A helical minibinder against a Pseudoruegeria DUF995 protein

The starting design is a 66-residue helical minibinder that lies across several strands and loops of its target, a DUF995 domain-containing protein from Pseudoruegeria. All structures and binding changes described here are computed, and none has been checked by measurement.

Target: MKAILAAVLALAPATGFAAEWKTLGENEILAVLAGASVEYIAARQEFLSSGDTIWDTGEKQLGHWTVNGGKYCSQWPPSSEITCYTVEQMVEDESRIRFTDPQGKVSNGRITGRK

Starting binder: QTAAEKAIEMWDESLDAYKELVKLAGGNYKPIIKKGQAVVSKYEDNLEKAYELLEKMIEKVRKANQ

Backbone model:
Amino acid sequence: MKAILAAVLALAPATGFAAEWKTLGENEILAVLAGASVEYIAARQEFLSSGDTIWDTGEKQLGHWTVNGGKYCSQWPPSSEITCYTVEQMVEDESRIRFTDPQGKVSNGRITGRK
Amino acid sequence: QTAAEKAIEMWDESLDAYKELVKLAGGNYKPIIKKGQAVVSKYEDNLEKAYELLEKMIEKVRKANQ
Repeated sequence: MKAILAAVLALAPATGFAAEWKTLGENEILAVLAGASVEYIAARQEFLSSGDTIWDTGEKQLGHWTVNGGKYCSQWPPSSEITCYTVEQMVEDESRIRFTDPQGKVSNGRITGRK
Repeated sequence: QTAAEKAIEMWDESLDAYKELVKLAGGNYKPIIKKGQAVVSKYEDNLEKAYELLEKMIEKVRKANQ
């Protein structure tokens, strides 16, 4: 009962189609992220082939990432918690990716480079 | 304009607005940067709203710098 009202009223249809997104499998996530630089609205992230990742909001945090069970998974010390995300790539623009956490929160990034 | 083009445009505009806010703060004004980060986090599913709020913050900082 709760979710129906919010979803219906929040979506005024545009005149065009919604952007198309492709869910990436495990090998695709690895190919897209390994060595990648990704820009978010308020942060940047580096995905090192070593399995290290750097989150930068003006202050850098070092974390660890893997691909497991068809998902991107990360851990950010000092926390031992591992969070895994579904990864999607925009069909219309392959530089555009998004991560969806277990609660359904979406983070949109743009691949800006690769080493 | 397609829906993909609109989504890309809104994301790019929100990014540019956030970068402008950070630039205007001069790296010395962490409270406004933290507010900008909170707006982005809260409205990731509604970037038109995020953009609107970021632009209002930019206007406020510009007036304060006059």

The binder's first helix supplies most of the contacts, running from target F17 past M90 and R96 to E39 and I41. Its second and third helices also reach target I41, while the loop between them meets S107. Each variant is made from, and compared with, the best design so far, called the template.

The first variant carries K42→A, at a second-helix lysine with no lasting target contact. It is a better predicted binder and becomes the template. The alanine makes no steady contact either. Binder K19 now lies near the like-charged target R44, which does not explain the gain.

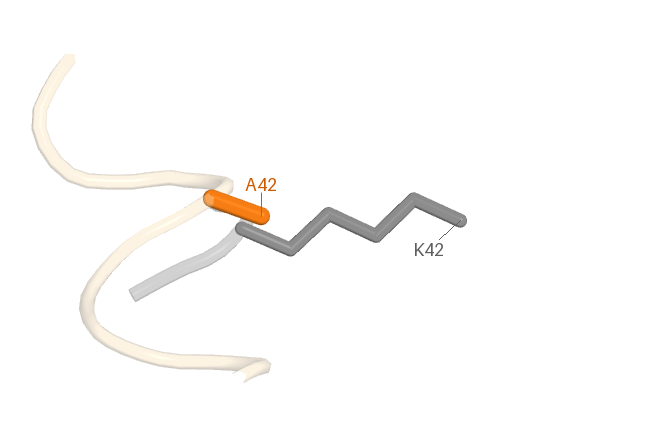
Binder K42→A, with no target residue near enough to draw; close-ups show old side chains in gray, new ones in orange and target residues in blue. In every panel, a dashed line is a polar contact in that particular model; a bond that most other predictions lack is treated as absent in the text.

W11→D and Y29→N come together. The first-helix tryptophan rests against target E39, Y40, I41 and R110, and the loop tyrosine against E59. The pair is expected to hurt greatly, and the binder can no longer be placed reliably. Replacing a broad aromatic surface with a small charge is a plausible cause, though Y29→N may contribute.

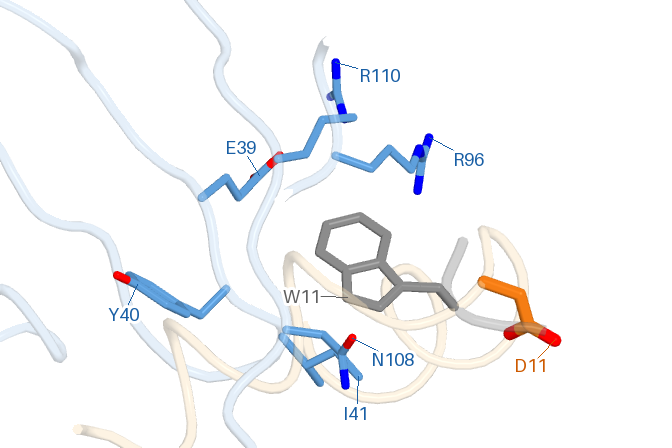
Binder W11→D, overlaid on the template's pose, with target E39, Y40, I41 and R110.

L15→R replaces a first-helix leucine lying against target E39 and I41. This mutation is expected to help and is carried forward. Arginine keeps the I41 contact, forms a salt bridge with E39 in place of binder K19, and hydrogen-bonds to the backbone of Y40 and I41. Its long stem and polar tip seem to suit this mixed surface, despite target R44 nearby.

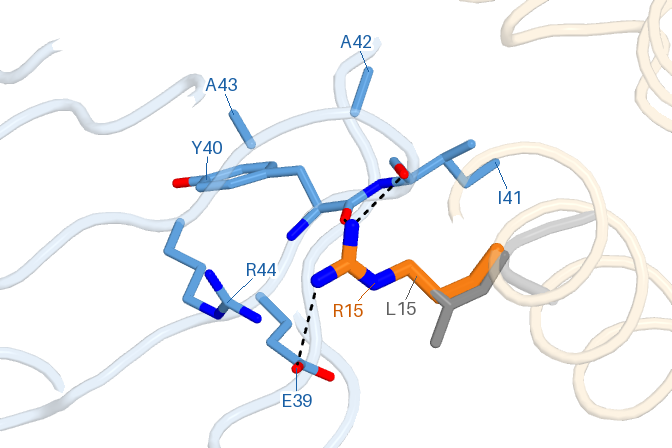
Binder L15→R with target E39, Y40, I41 and R44.

R15→M exchanges that arginine, with its salt bridge and hydrogen bonds, for an uncharged chain. The result is a far poorer predicted binder. Methionine touches target E39 and I41 as leucine did, K19 resumes its salt bridge, and binder S14 loses I41. Both nonpolar residues fall short of arginine, suggesting that its polar bonds matter.

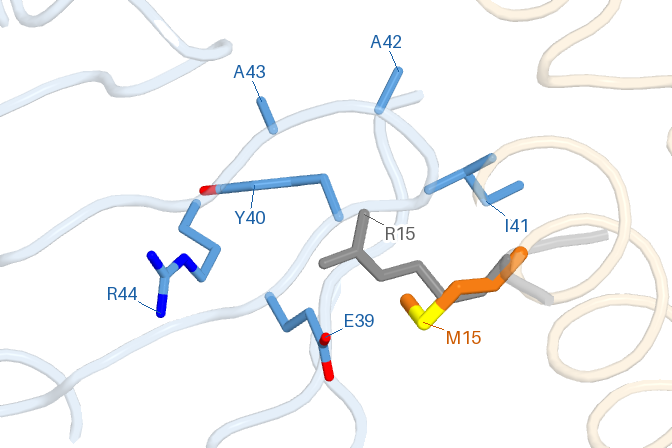
Binder R15→M with target E39, Y40, I41 and R44.

In the third helix, L47→I alters a leucine that touches target I41. The change is expected to hurt badly. Isoleucine still touches I41, so the contacts offer no explanation; branching next to the backbone may fit the helix less well.

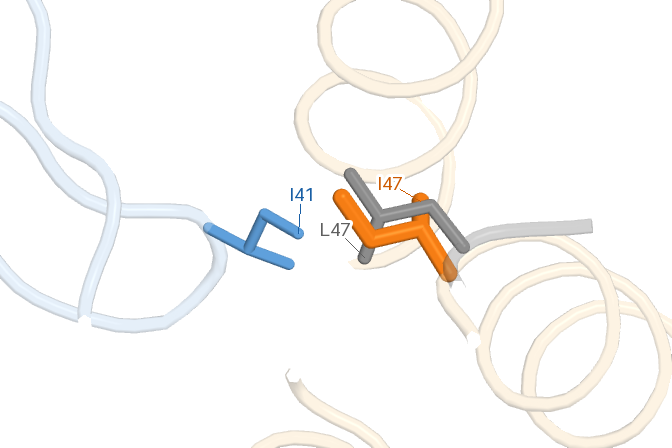
Binder L47→I with target I41.

The next variant combines A3→P and D12→E in the first helix. The alanine meets target F17 and A18, and the aspartate forms a salt bridge with R96. It is a much poorer predicted binder, with no dependable placement. Proline restricts the backbone and glutamate moves the charge outward, and this variant alone cannot separate the two effects.

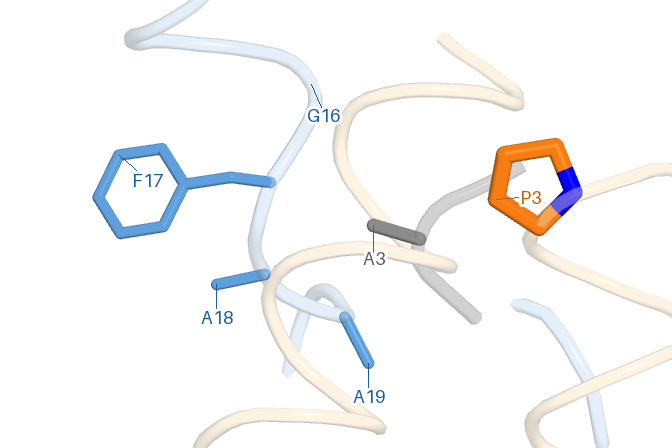
Binder A3→P, overlaid on the template's pose, with target G16, F17, A18 and A19.

Y18→L changes a first-helix tyrosine that covers target I41 and A42. On its own, this mutation is expected to hurt severely, leaving the binding arrangement uncertain. Leucine is hydrophobic too, but probably lacks the reach and flat face needed to cover this loop.

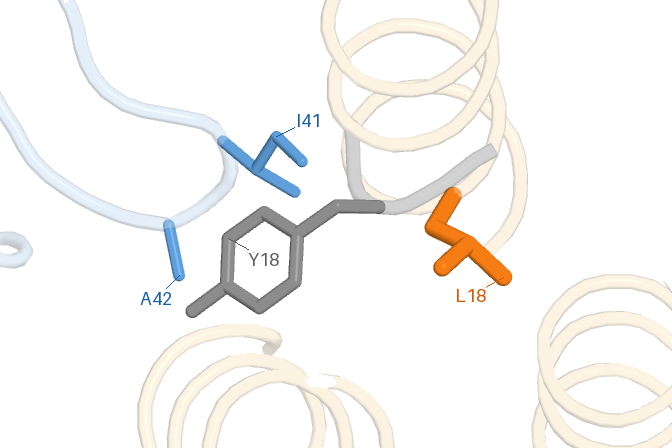
Binder Y18→L, overlaid on the template's pose, with target I41 and A42.

D12→S and L47→S alter the partners of target R96 and I41, respectively. Together they give a far poorer predicted binder. Each serine only grazes its partner, although binder R15 gains contact with E39. The lost salt bridge, the lost hydrophobic bulk or both could be responsible.

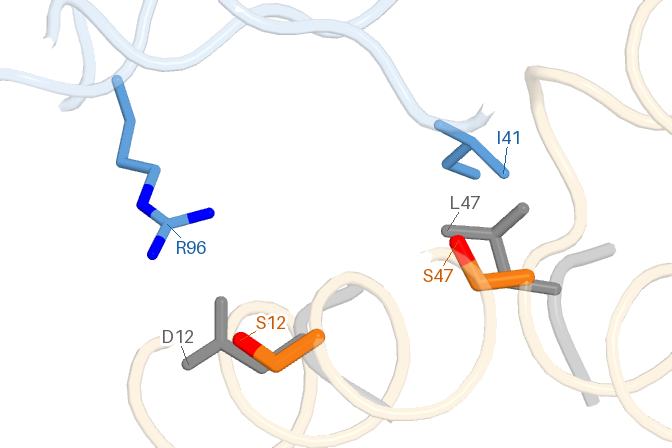
Binder D12→S and L47→S with target R96 and I41.

A4→F is paired with S41→R. The first-helix alanine sits against target A19 and E92, while the second-helix serine makes a backbone hydrogen bond with K105. A large penalty is predicted. Phenylalanine meets A19 and M90, arginine holds no steady contact, and the binder's A3 and I8 lose target A18 and D93. The ring may crowd the helix, or arginine may be repelled by K105.

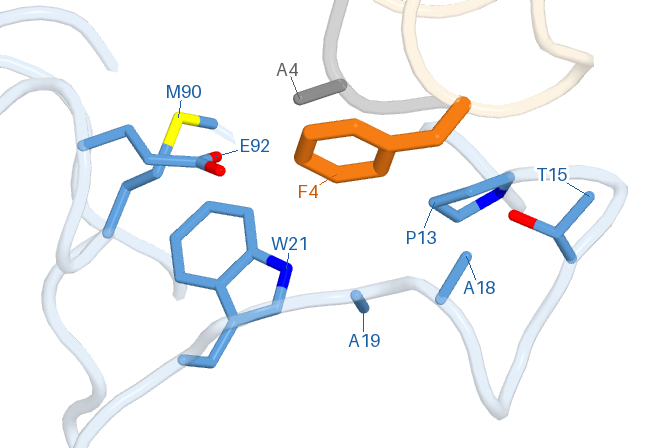
Binder A4→F with target A18, A19, M90 and E92.

Another variant joins I8→A to E44→V. The first-helix isoleucine contacts target M90, D93 and R96; the loop glutamate lies along V106 and S107 and hydrogen-bonds to N108. These mutations are expected to hurt greatly, and no trustworthy complex emerges. One removes nonpolar bulk and the other a hydrogen-bonding side chain, so either could be the cause.

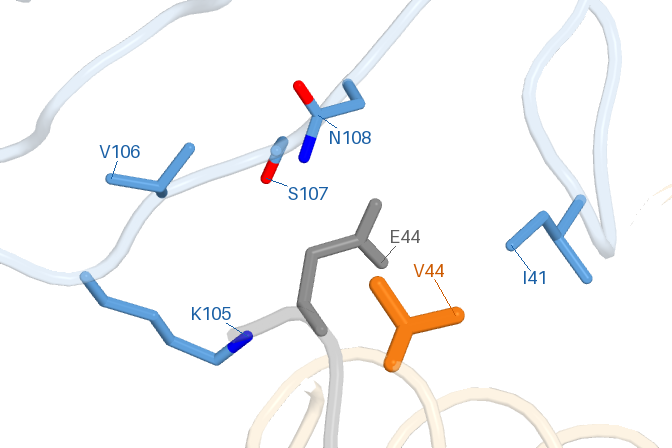
Binder E44→V, overlaid on the template's pose, with target V106, S107 and N108.

A3→P returns, now with A7→M. In the first helix, A3 touches target F17 and A18, while A7 has no steady partner. This variant is a better predicted binder, and both mutations enter the template. Proline adds target G16 to its contacts and methionine reaches W21 and N108, while binder L47 loses I41. Methionine may fill unused space, and proline is often tolerated in a helix's first turn, but neither can be credited alone. Proline's acceptance here makes D12→E the likelier problem in the earlier pairing.

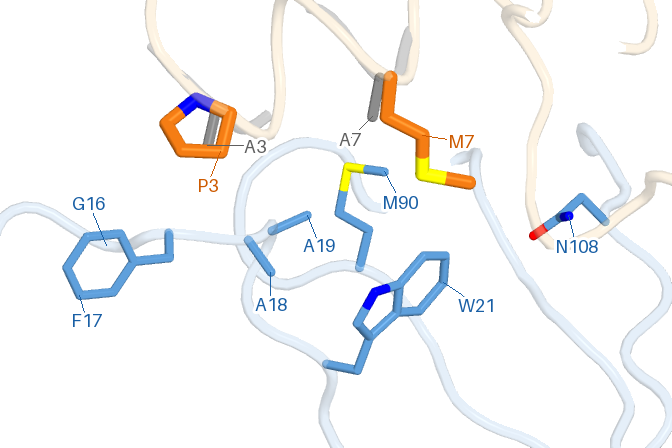
Binder A3→P and A7→M with target G16, F17, A18, W21 and N108.

A4→I and Y18→R change the alanine beside target A19 and E92 and the tyrosine over I41 and A42. The variant is a much poorer predicted binder whose position cannot be settled. Losing the ring could suffice, as Y18→L suggests, so the isoleucine's effect is unknown.

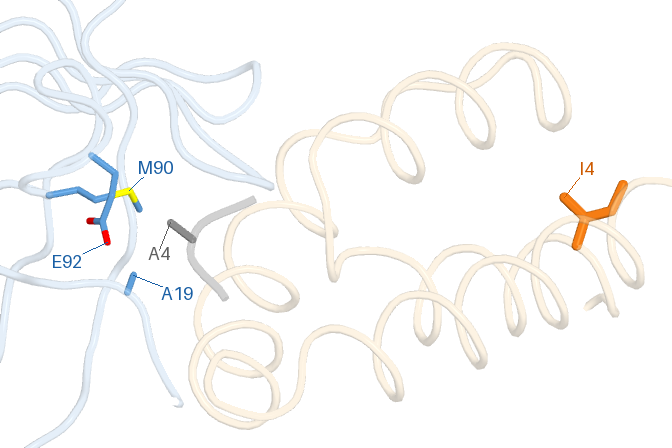
Binder A4→I, overlaid on the template's pose, with target A19, M90 and E92.

E44→D shortens the loop glutamate that runs along target V106 and S107 and bonds to N108. Although it keeps the charge, it is expected to hurt substantially. Aspartate retains those contacts, but elsewhere binder P3 loses target G16, N28 loses G58, and S41 loses its backbone bond to K105. The shorter side chain may hold its partners only by shifting the binder.

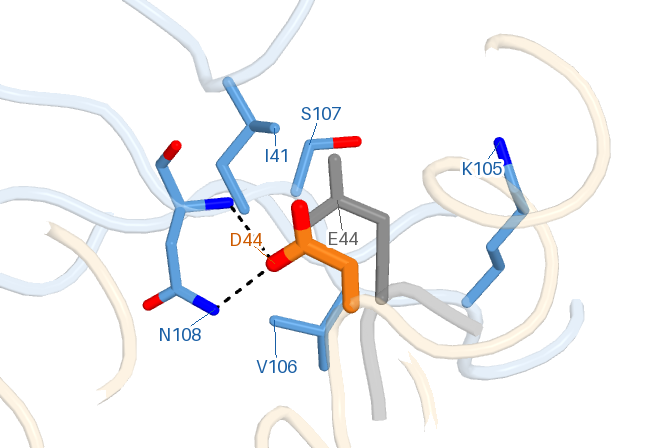
Binder E44→D with target K105, V106, S107 and N108.

I8→H accompanies Y18→R, replacing the isoleucine against target M90, D93 and R96 and the tyrosine against I41 and A42. The outcome is a far poorer predicted binder with no credible docking. Both sites become more polar, but the loss of tyrosine again prevents a separate verdict on its companion.

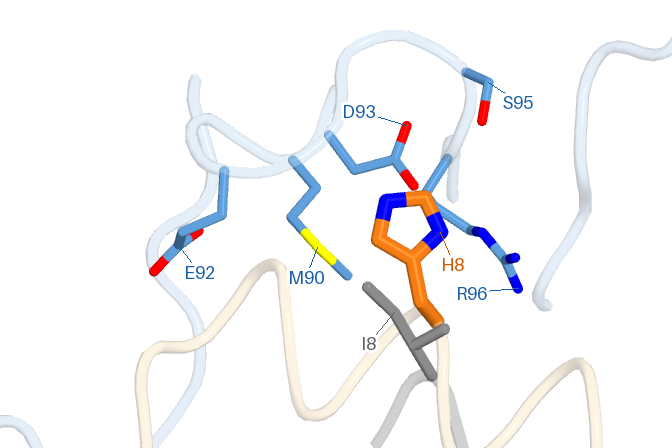
Binder I8→H, overlaid on the template's pose, with target M90, D93 and R96.

Q37→T and S41→D both lie in the second helix. The glutamine only brushes target A42 and T57, whereas the serine hydrogen-bonds to K105. The combination is expected to hurt greatly, and the modelled placement becomes unreliable. Aspartate might fit the serine's bonding geometry poorly despite complementing lysine's charge, or threonine might disturb the helix.

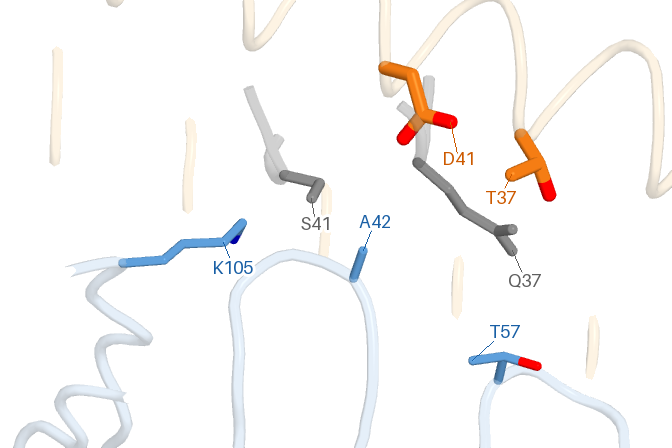
Binder Q37→T and S41→D, overlaid on the template's pose, with target A42, T57 and K105.

S41→A removes the hydroxyl from that same partner of target K105. It yields a poorer predicted binder. Alanine makes only slight contact with K105, binder E44 loses a hydrogen bond to N108, and N28 loses G58, although K19 regains its salt bridge with E39. The serine probably helps hold this edge of the interface in register.

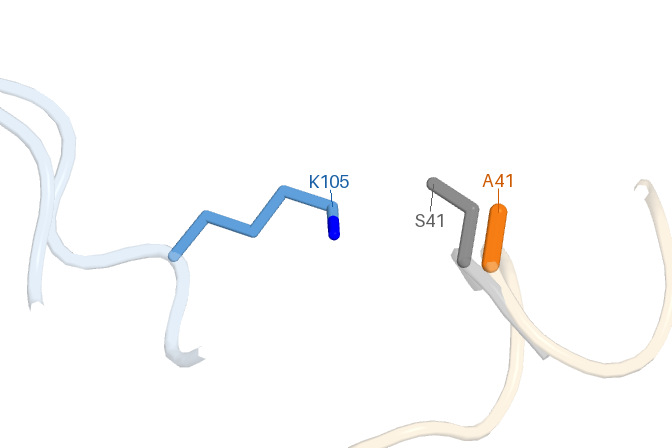
Binder S41→A with target K105.

The best design overall carries A3→P, A7→M, L15→R and K42→A. It is a far better predicted binder than the start, and its interface is modelled with confidence.

Final binder: QTPAEKMIEMWDESRDAYKELVKLAGGNYKPIIKKGQAVVSAYEDNLEKAYELLEKMIEKVRKANQ

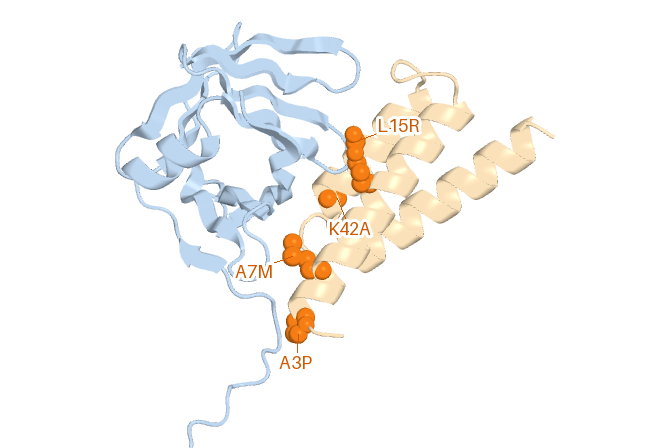
The final complex, with the target pale blue, the binder pale orange and side chains that differ from the start as orange spheres.

The predictions favor a binder that surrounds target I41 and satisfies the polar groups nearby. The clearest preferences, from single mutations, are for tyrosine at binder position 18 over I41 and A42, arginine at 15 for E39 and the adjacent backbone, glutamate at 44 for N108, and serine at 41 for K105. Leucine is preferred to isoleucine at 47 and alanine to lysine at 42, for reasons the contacts leave unclear.

Paired mutations give less certain support for keeping the large aromatic W11, the hydrophobic I8 against target M90, the acidic D12 against R96 and the small A4, and for combining P3 with M7 near target F17 and W21. The changes to avoid are a nonpolar residue at 15, loss of the aromatic rings at the interface, and loss of the hydroxyl at 41. Even conservative swaps deserve caution, because length and shape appear to matter here along with charge and hydrophobicity.